Substitutions in a nanobody against a Pseudomonas DUF6957 family protein

The target was a DUF6957 family protein from Pseudomonas: MDLLPIVKIANRAGEPIAGVTMSSAPAVEEKLKRTSKPHCFVLAWIVIDVEEADILAPVGSHLLPMVMYGHHVVFDSTGRLKQGDAVLTQFATYYDARGIFETADTVHILLQQGFRKTAHMDTVRAAWAGTPGR

The starting nanobody, numbered sequentially along its chain, was: DVQLQASGGGSVQAGGSLRLSCVASQNISDFDIMGWYRQVPGSQRERVALINSRSTWIAGSVEGRFTISRDNAKNSIYLQMNNLKPEDSAVYYCRAVTSGEYWGQGTQVTVSS

In silico complex, binder last:
């Protein structure tokens, strides 16, 4: 078993951040169902600020240097991820700091409390290489 | 070509505040992303803050102290820097991305203990 770059991220200090509460999650989903964009509910998540990422945005790029790792997918509207799967995203296009973490293809609803941490781009690159899916 | 003019740097005591401005030669609504970078001689440029049409991002080293904002009417972005520390001393550059990448000339920030 490869010692995962995710362990390096999990071991870093981080700030606890509130997400969408379980009681408000149905309302959030109702609003998102009005769009055609896929959505994914996640527990035990880490929003990761990526240090030393040379994200030089070419034409049309509006990416933030942020990714999200979720230990526990609750529900994925596409069905590609199953309950209990882990997920590591690409760079965000939008993050509201209140539990909505959006990438180009998916809106991630971050449930309950998670953490905001920092990781070096090399660690994130390694995590992408070792994480199947998404 | 896009021209970016950064200003607002200067010398300040630790704990003080400064506000940097970056004025663009065209409507900033046309840019995909803008932001502030800083560089100390002998080091690589460090990303400080970013802003796109929907969100902002602030580096962890300045989280809670720095805020980025934009004013489309003035074709400007701003960096509000509070509770400044000597390690914030650097040349600050603004950057804008559209079809290409454009940099301002930079503005010096010096924070004394």
């Amino acid at each position: 078993m490869d010692l995962l770059p995710i362990v390096k991220i999990a071991n870093r200090a981080g700030e606890p951040i509130a997400g969408v509460t379980m009681s408000s999650a149905p309302a959030v989903e109702e609003k998102l169902k009005r769009t055609s964009k896929p959505h994914c509910f996640v527990l035990a998540w880490i929003v990761i600020d990526v240090e030393e990422a040379d994200i030089l945005a070419p034409v049309g790029s509006h990416l933030l240097p942020m990714v999200m790792y979720g230990h526990h997918v609750v529900f994925d509207s596409t069905g590609r991820l199953k309950q209990g799967d882990a997920v590591l995203t690409q760079f965000a296009t939008y993050y509201d700091a209140r539990g909505i973490f959006e990438t180009a293809d998916t809106v991630h609803i971050l449930l309950q409390q998670g953490f905001r941490k920092t990781a070096h781009m090399d660690t994130v690159r390694a995590a992408w290489a070792g994480t199947p899916g998404r | 070509d896009v021209q970016l003019q950064a200003s607002g740097g200067g010398s300040v005591q630790a704990g003080g505040s400064l506000r940097l401005s970056c004025v663009a030669s065209q409507n900033i609504s046309d840019f995909d992303i803008m932001g502030w970078y800083r560089q100390v001689p002998g080091s690589q440029r460090e990303r400080v803050a970013l802003i796109n049409s929907r969100s902002t991002w602030i580096a962890g080293s300045v989280e809670g102290r720095f805020t980025i904002s934009r004013d489309n009417a003035k074709n400007s972005i701003y960096l509000q820097m509070n509770n400044l520390k000597p390690e914030d001393s650097a040349v600050y550059y603004c950057r804008a991305v559209t079809s290409g990448e454009y940099w301002g000339q930079g503005t010096q920030v010096t924070v004394s203990s």

All structures and binding effects described here were computed from models, and none was measured.

In step 1, I33A rendered the binder less sticky toward the target in the prediction. Ile33, in the binder's CDR1, had only grazed the target's Ser61, Leu63 and Leu64, yet with alanine the model found no reliable binding arrangement. The larger hydrophobic side chain may have filled space or supported its own loop. The starting design remained the reference, the best design so far.

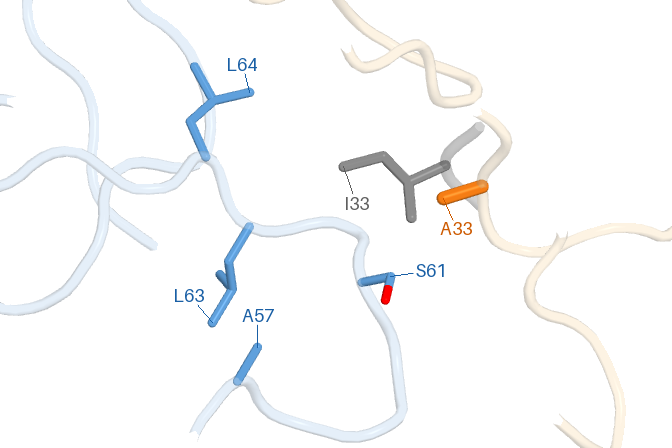
I33A near target Ala57, Ser61, Leu63 and Leu64, with the old side chain gray, the new one orange and target residues blue. Here and below, any dashes link polar atoms that lie close in one sampled model; the discussion ignores those that don't recur across predictions.

As a result of L50V in step 2, predicted affinity decreased sharply. Leu50, in the binder's CDR2, had rested against the target's Pro65, whereas the valine variant could not be placed with confidence. Valine is shorter and branches closer to the backbone, so it probably fitted the proline ring poorly. Leucine was kept.

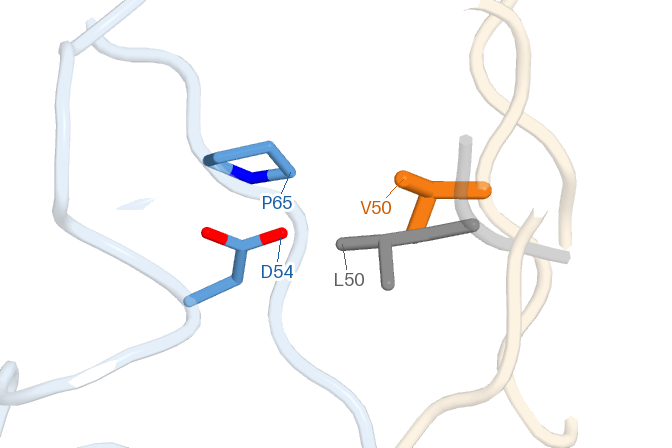
L50V near target Asp54 and Pro65.

With T56G in step 3, predicted binding went up, and the variant became the reference. Thr56, in the binder's CDR2, had made no consistent contact. Glycine lay just within reach of the target's Leu64 and Tyr95, while the binder's Asp32 lost its packing against target Ser61. These small shifts did not explain the gain, although glycine's backbone freedom may have helped CDR2 settle.

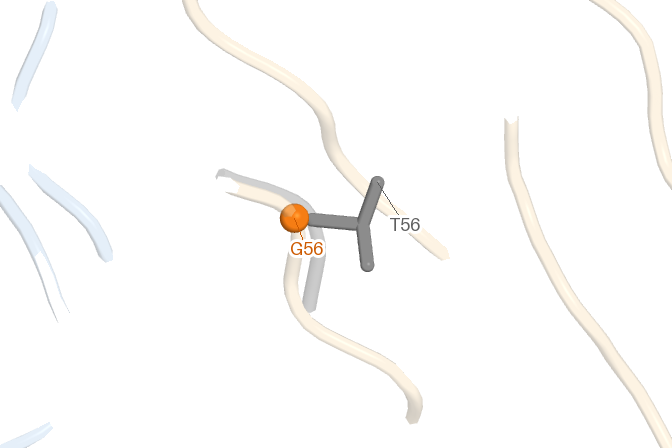
T56G, with no target residue close enough to be drawn.

Step 4 placed D32N/V97S/G100D on the binder, and predicted affinity increased relative to the reference. Like the aspartate before it, the binder's Asn32 hydrogen-bonded to the backbone of target Gly60 and lay against His62, though it no longer packed against Gly60. In CDR3, Val97 had leaned on target Val59, whereas serine formed a hydrogen bond to the Gly60 backbone. Position 100 skimmed Val59 before and after.

Elsewhere, the binder's Tyr37 and Glu101 gained contact with target Leu56 and Val59, respectively, and its Trp57 stopped packing against target Asp49. A small hydroxyl group plausibly suited the exposed backbone of the target loop, but the credit could not be divided. All three substitutions were carried forward.

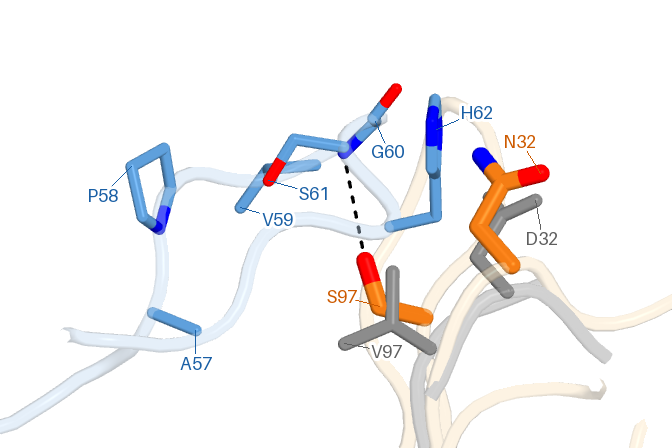
D32N and V97S beside the target stretch from Ala57 to His62.

The predicted effect of I33L in step 5 was about neutral. The binder's Ile33 had by now been resting on target His62, and leucine made only glancing contact from Ser61 to Leu64. The binder also lost the hydrogen bond from Ser97 to target Gly60 and the packing of Trp103 against target Leu56. Why these losses cost so little was unclear, but leucine, unlike alanine, preserved the hydrophobic bulk. The reference was unchanged.

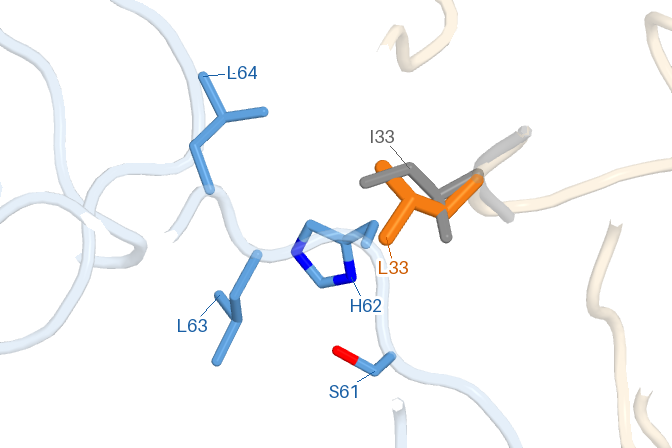
I33L near target Ser61, His62, Leu63 and Leu64.

In step 6, S97G left the binder less sticky in the model and was discarded. Without a hydroxyl, binder position 97 lost its hydrogen bond to target Gly60. The binder's Arg95 and Thr98 also lost their bonds to the backbone of target Ala57 and Gly60, respectively. Its Ile33 moved from target His62 to Leu56, and its Trp57 regained packing against target Asp49. Serine thus appeared to hold CDR3 in position for its neighbors' hydrogen bonds as well as its own.

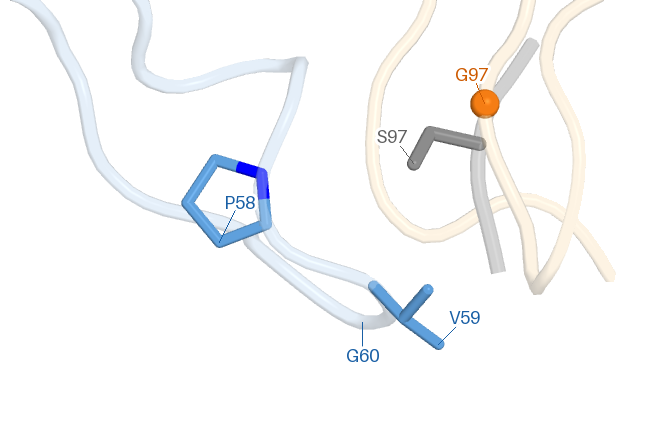
S97G near target Pro58, Val59 and Gly60.

With I28L/I33L/S99K in step 7, predicted affinity roughly held, so the reference stood. Binder position 28 had no lasting contact in either form, Leu33 again only brushed the target, and Lys99 grazed target Val59 where serine had grazed both Val59 and Gly60. The binder's Asn32 gained a hydrogen bond to target His62. This may have helped offset the loss of its Tyr37 contact with target Leu56 and of the bonds from its Arg95 and Ser97 to the target backbone.

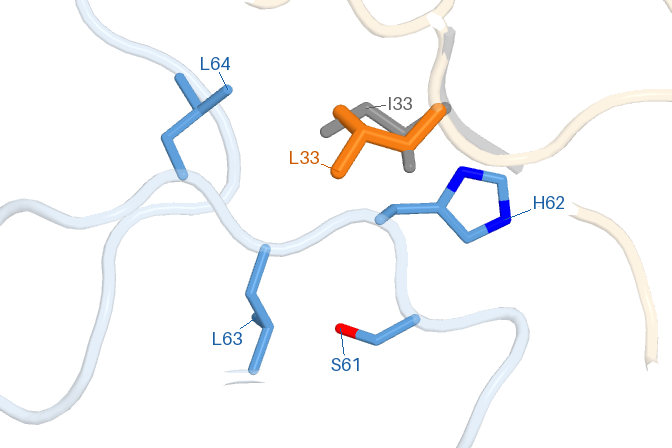
I33L, from step 7, near target Ser61, His62, Leu63 and Leu64.

With R54L/S55R/D100N in step 8, predicted binding went down steeply, and no dependable complex emerged. In the reference, the binder's Arg54 lay against target Tyr94 and formed a salt bridge with Glu102, despite the like charge of nearby Lys37. The binder's Ser55 also touched Tyr94 and hydrogen-bonded to the backbone of target Tyr95, while its Asp100 was peripheral. Leucine could not form the salt bridge, and arginine may have crowded the serine's site, but neither effect was isolated. The set was dropped.

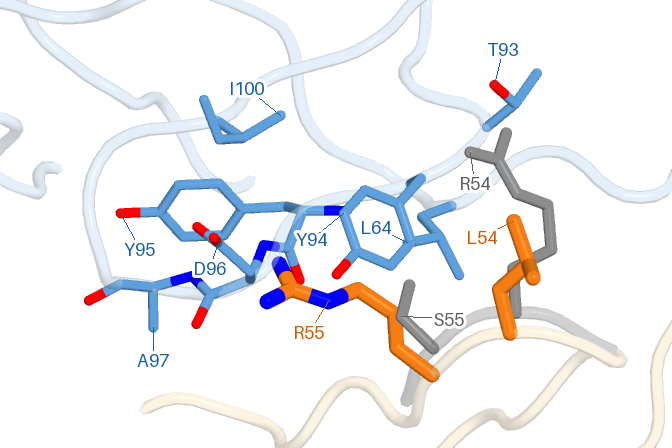
S55R and R54L laid onto the reference pose, near target Leu64, Thr93 to Ala97 and Ile100.

Step 9 placed L50I/S55R/E101H on the binder, and predicted affinity fell far below that of the reference, which was retained. Again the model gave no trustworthy placement. The binder's Leu50, Ser55 and Glu101 had contacted target Pro65, Tyr94 and Tyr95, and Val59, respectively, so separate parts of the interface were disturbed at once. Isoleucine shares valine's early branching and may have fitted Pro65 poorly, though either accompanying substitution could have been responsible.

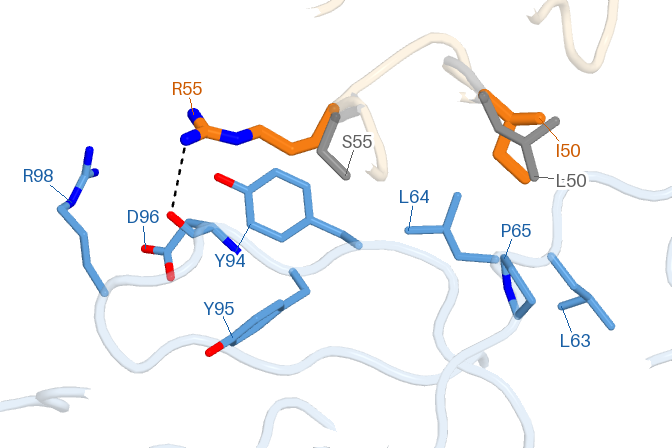
S55R and L50I near target Leu63 to Pro65, Tyr94 to Asp96 and Arg98.

The predicted effect of N32P/S97D/D100G in step 10 was negative, and the set was not kept. The binder's Pro32 lay against target Gly60 and His62 but lacked asparagine's hydrogen bond. Asp97 and Gly100 made no sustained contact, and the binder's Ile33, Tyr37 and Arg95 lost their holds on target His62, Leu56 and Ala57. Neither proline nor charged aspartate can donate a hydrogen bond, which may explain a poorer match to the backbone at target Gly60.

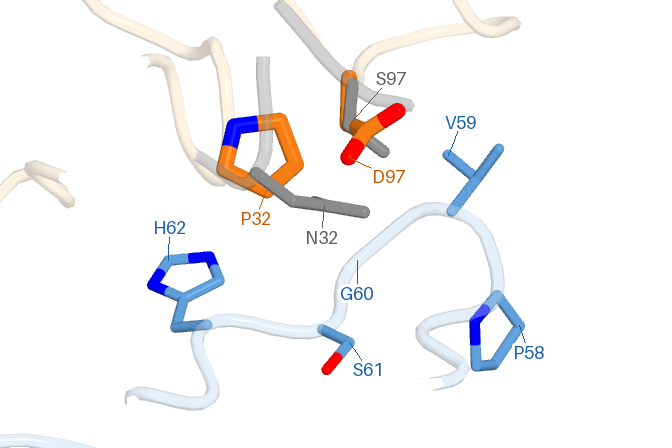
N32P and S97D beside the target stretch from Pro58 to His62.

In step 11, R54T/S55K/I58Y rendered the binder far less sticky in the prediction, and it too was set aside. The variant had no well-defined bound position. Besides the contacts of binder Arg54 and Ser55, the reference had a hydrogen bond from the backbone of binder Ile58 to target Arg116. Tyrosine could in principle keep that bond, so the lost salt bridge or the long lysine seemed likelier causes, although neither was tested alone.

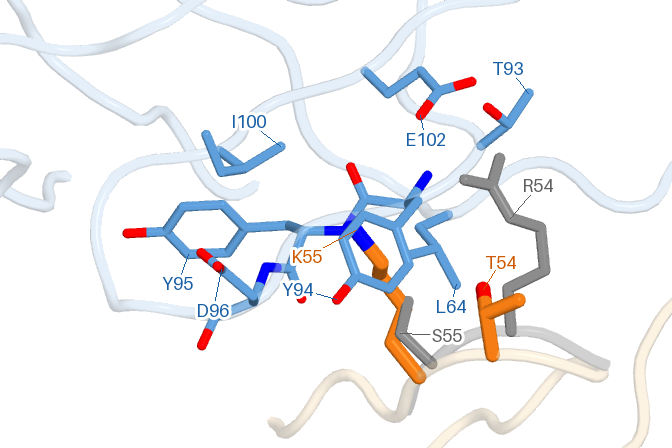
S55K and R54T laid onto the reference pose, near target Leu64, Thr93 to Asp96, Ile100 and Glu102.

As a result of R95N in step 12, predicted affinity decreased greatly, and arginine was kept. The binder's Arg95, in CDR3, had hydrogen-bonded to the backbone of target Ala57, whereas asparagine merely brushed Leu56. The binder's Ser97 and Glu101 lost their contacts with target Gly60 and Val59, and its Arg47 switched its backbone partner from target Val50 to Ala53. Asparagine was probably too short to replace arginine as an anchor.

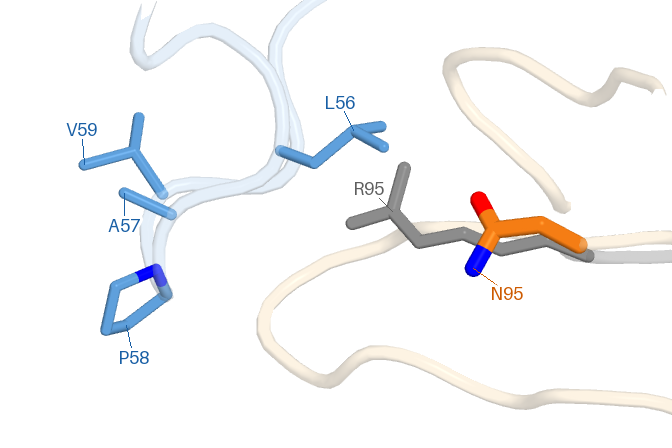
R95N beside the target stretch from Leu56 to Val59.

With L50I/R54Y/S55V in step 13, predicted binding dropped a long way, leaving the reference in place. No convincing complex was obtained. Binder position 50 was reshaped where it had met target Pro65, tyrosine lacked the charge to pair with target Glu102, and valine lacked a hydroxyl to offer the target's Tyr95 backbone. Any of these could have contributed.

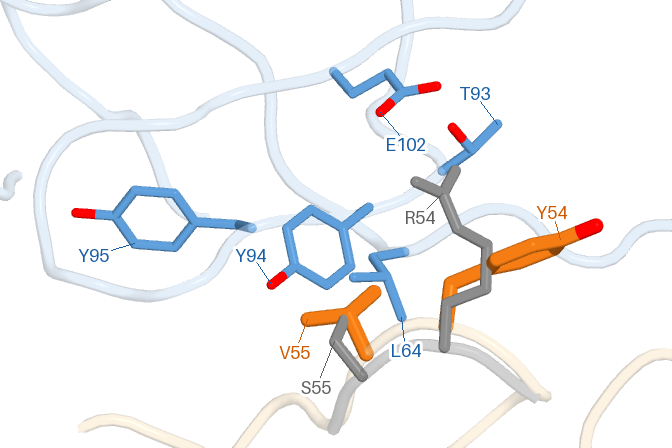
R54Y and S55V laid onto the reference pose, near target Leu64, Thr93 to Tyr95 and Glu102.

Step 14 placed S55T/S97L/D100Q on the binder, and predicted affinity was much lower than that of the reference, which stood. The binder's Thr55 preserved serine's contacts and added one with target Leu64. Leu97 traded the Gly60 hydrogen bond for packing against target Leu56, and Gln100 lost touch with the target.

The binder's Ile33 and Tyr37 parted from target His62 and Leu56, although the backbone of its Asn32 gained a bond to His62 and its Arg54 moved away from target Lys37. Leu97 was a plausible but unproven culprit, consistent with the predicted declines in the other steps that replaced Ser97.

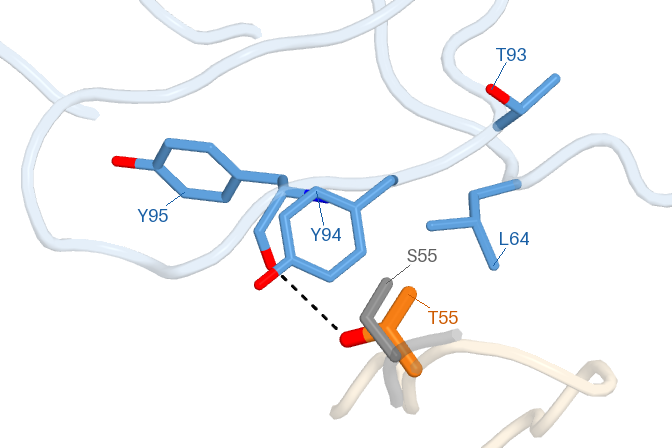
S55T near target Leu64, Thr93, Tyr94 and Tyr95.

The predicted effect of I33L/S53K/T98G in step 15 was positive, and the variant became the reference. The binder's Leu33 exchanged packing on target His62 for light contact with Ala57 and Ser61 through Leu64, while its Asn52 now lay against His62. Position 53 made no consistent contact as serine or lysine. Gly98 kept threonine's backbone-to-backbone hydrogen bond with target Gly60, an interaction that needs no side chain. Because I33L alone had been about neutral, the gain probably involved the other substitutions, but the contacts did not settle how.

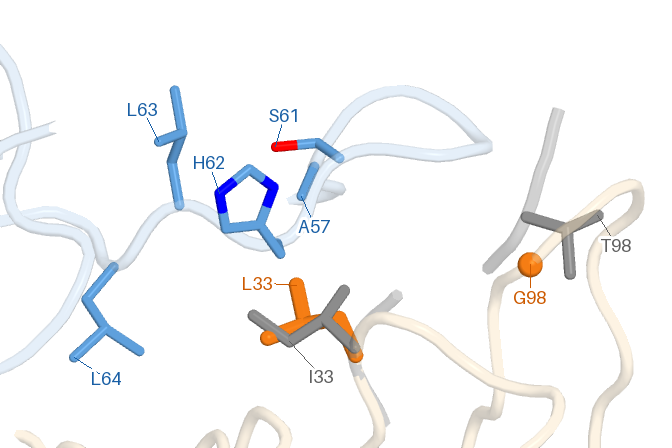
I33L and T98G near target Ala57 and Ser61 to Leu64.

This design, carrying D32N/I33L/S53K/T56G/V97S/T98G/G100D, was the best overall, with a confidently modelled interface and far better predicted binding than the start: DVQLQASGGGSVQAGGSLRLSCVASQNISDFNLMGWYRQVPGSQRERVALINKRSGWIAGSVEGRFTISRDNAKNSIYLQMNNLKPEDSAVYYCRASGSDEYWGQGTQVTVSS

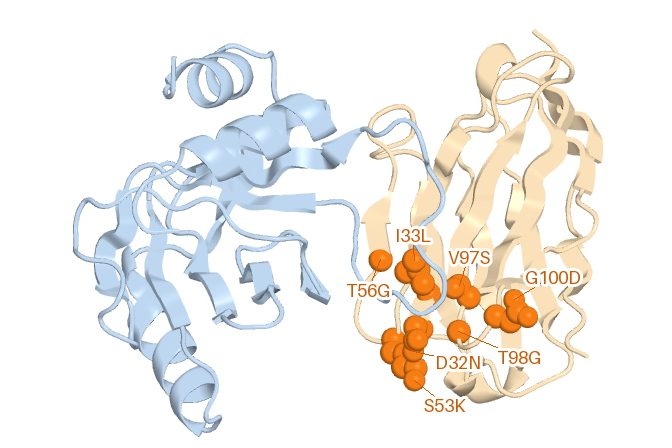
The final complex, with the target pale blue, the binder pale orange and side chains that differ from the start as orange spheres.

The predictions favored a binder that met the backbone of the target loop around Ala57 and Gly60 with hydrogen-bonding groups: a long arginine at binder position 95, a small serine at 97, an asparagine at 32 and the backbone of 98. They favored hydrophobic cover nearby, with binder Leu50 and Trp57 on target Pro65, and Tyr37 and Trp103 on target Leu56. At the target strand bearing Tyr94, they favored binder Arg54 paired with target Glu102 and a small hydroxyl side chain at 55, although those two positions were never varied alone. Binder Arg47 and Glu63, also untested, supplied salt bridges to target Glu52 and Arg116.

Glycine was favored at binder position 56 and accepted at 98, and either isoleucine or leucine served at 33. The predictions argued against shortening binder residues 33, 50 or 95, removing the hydroxyl at 97, and combinations that replaced Arg54 or put a long, charged side chain at 55.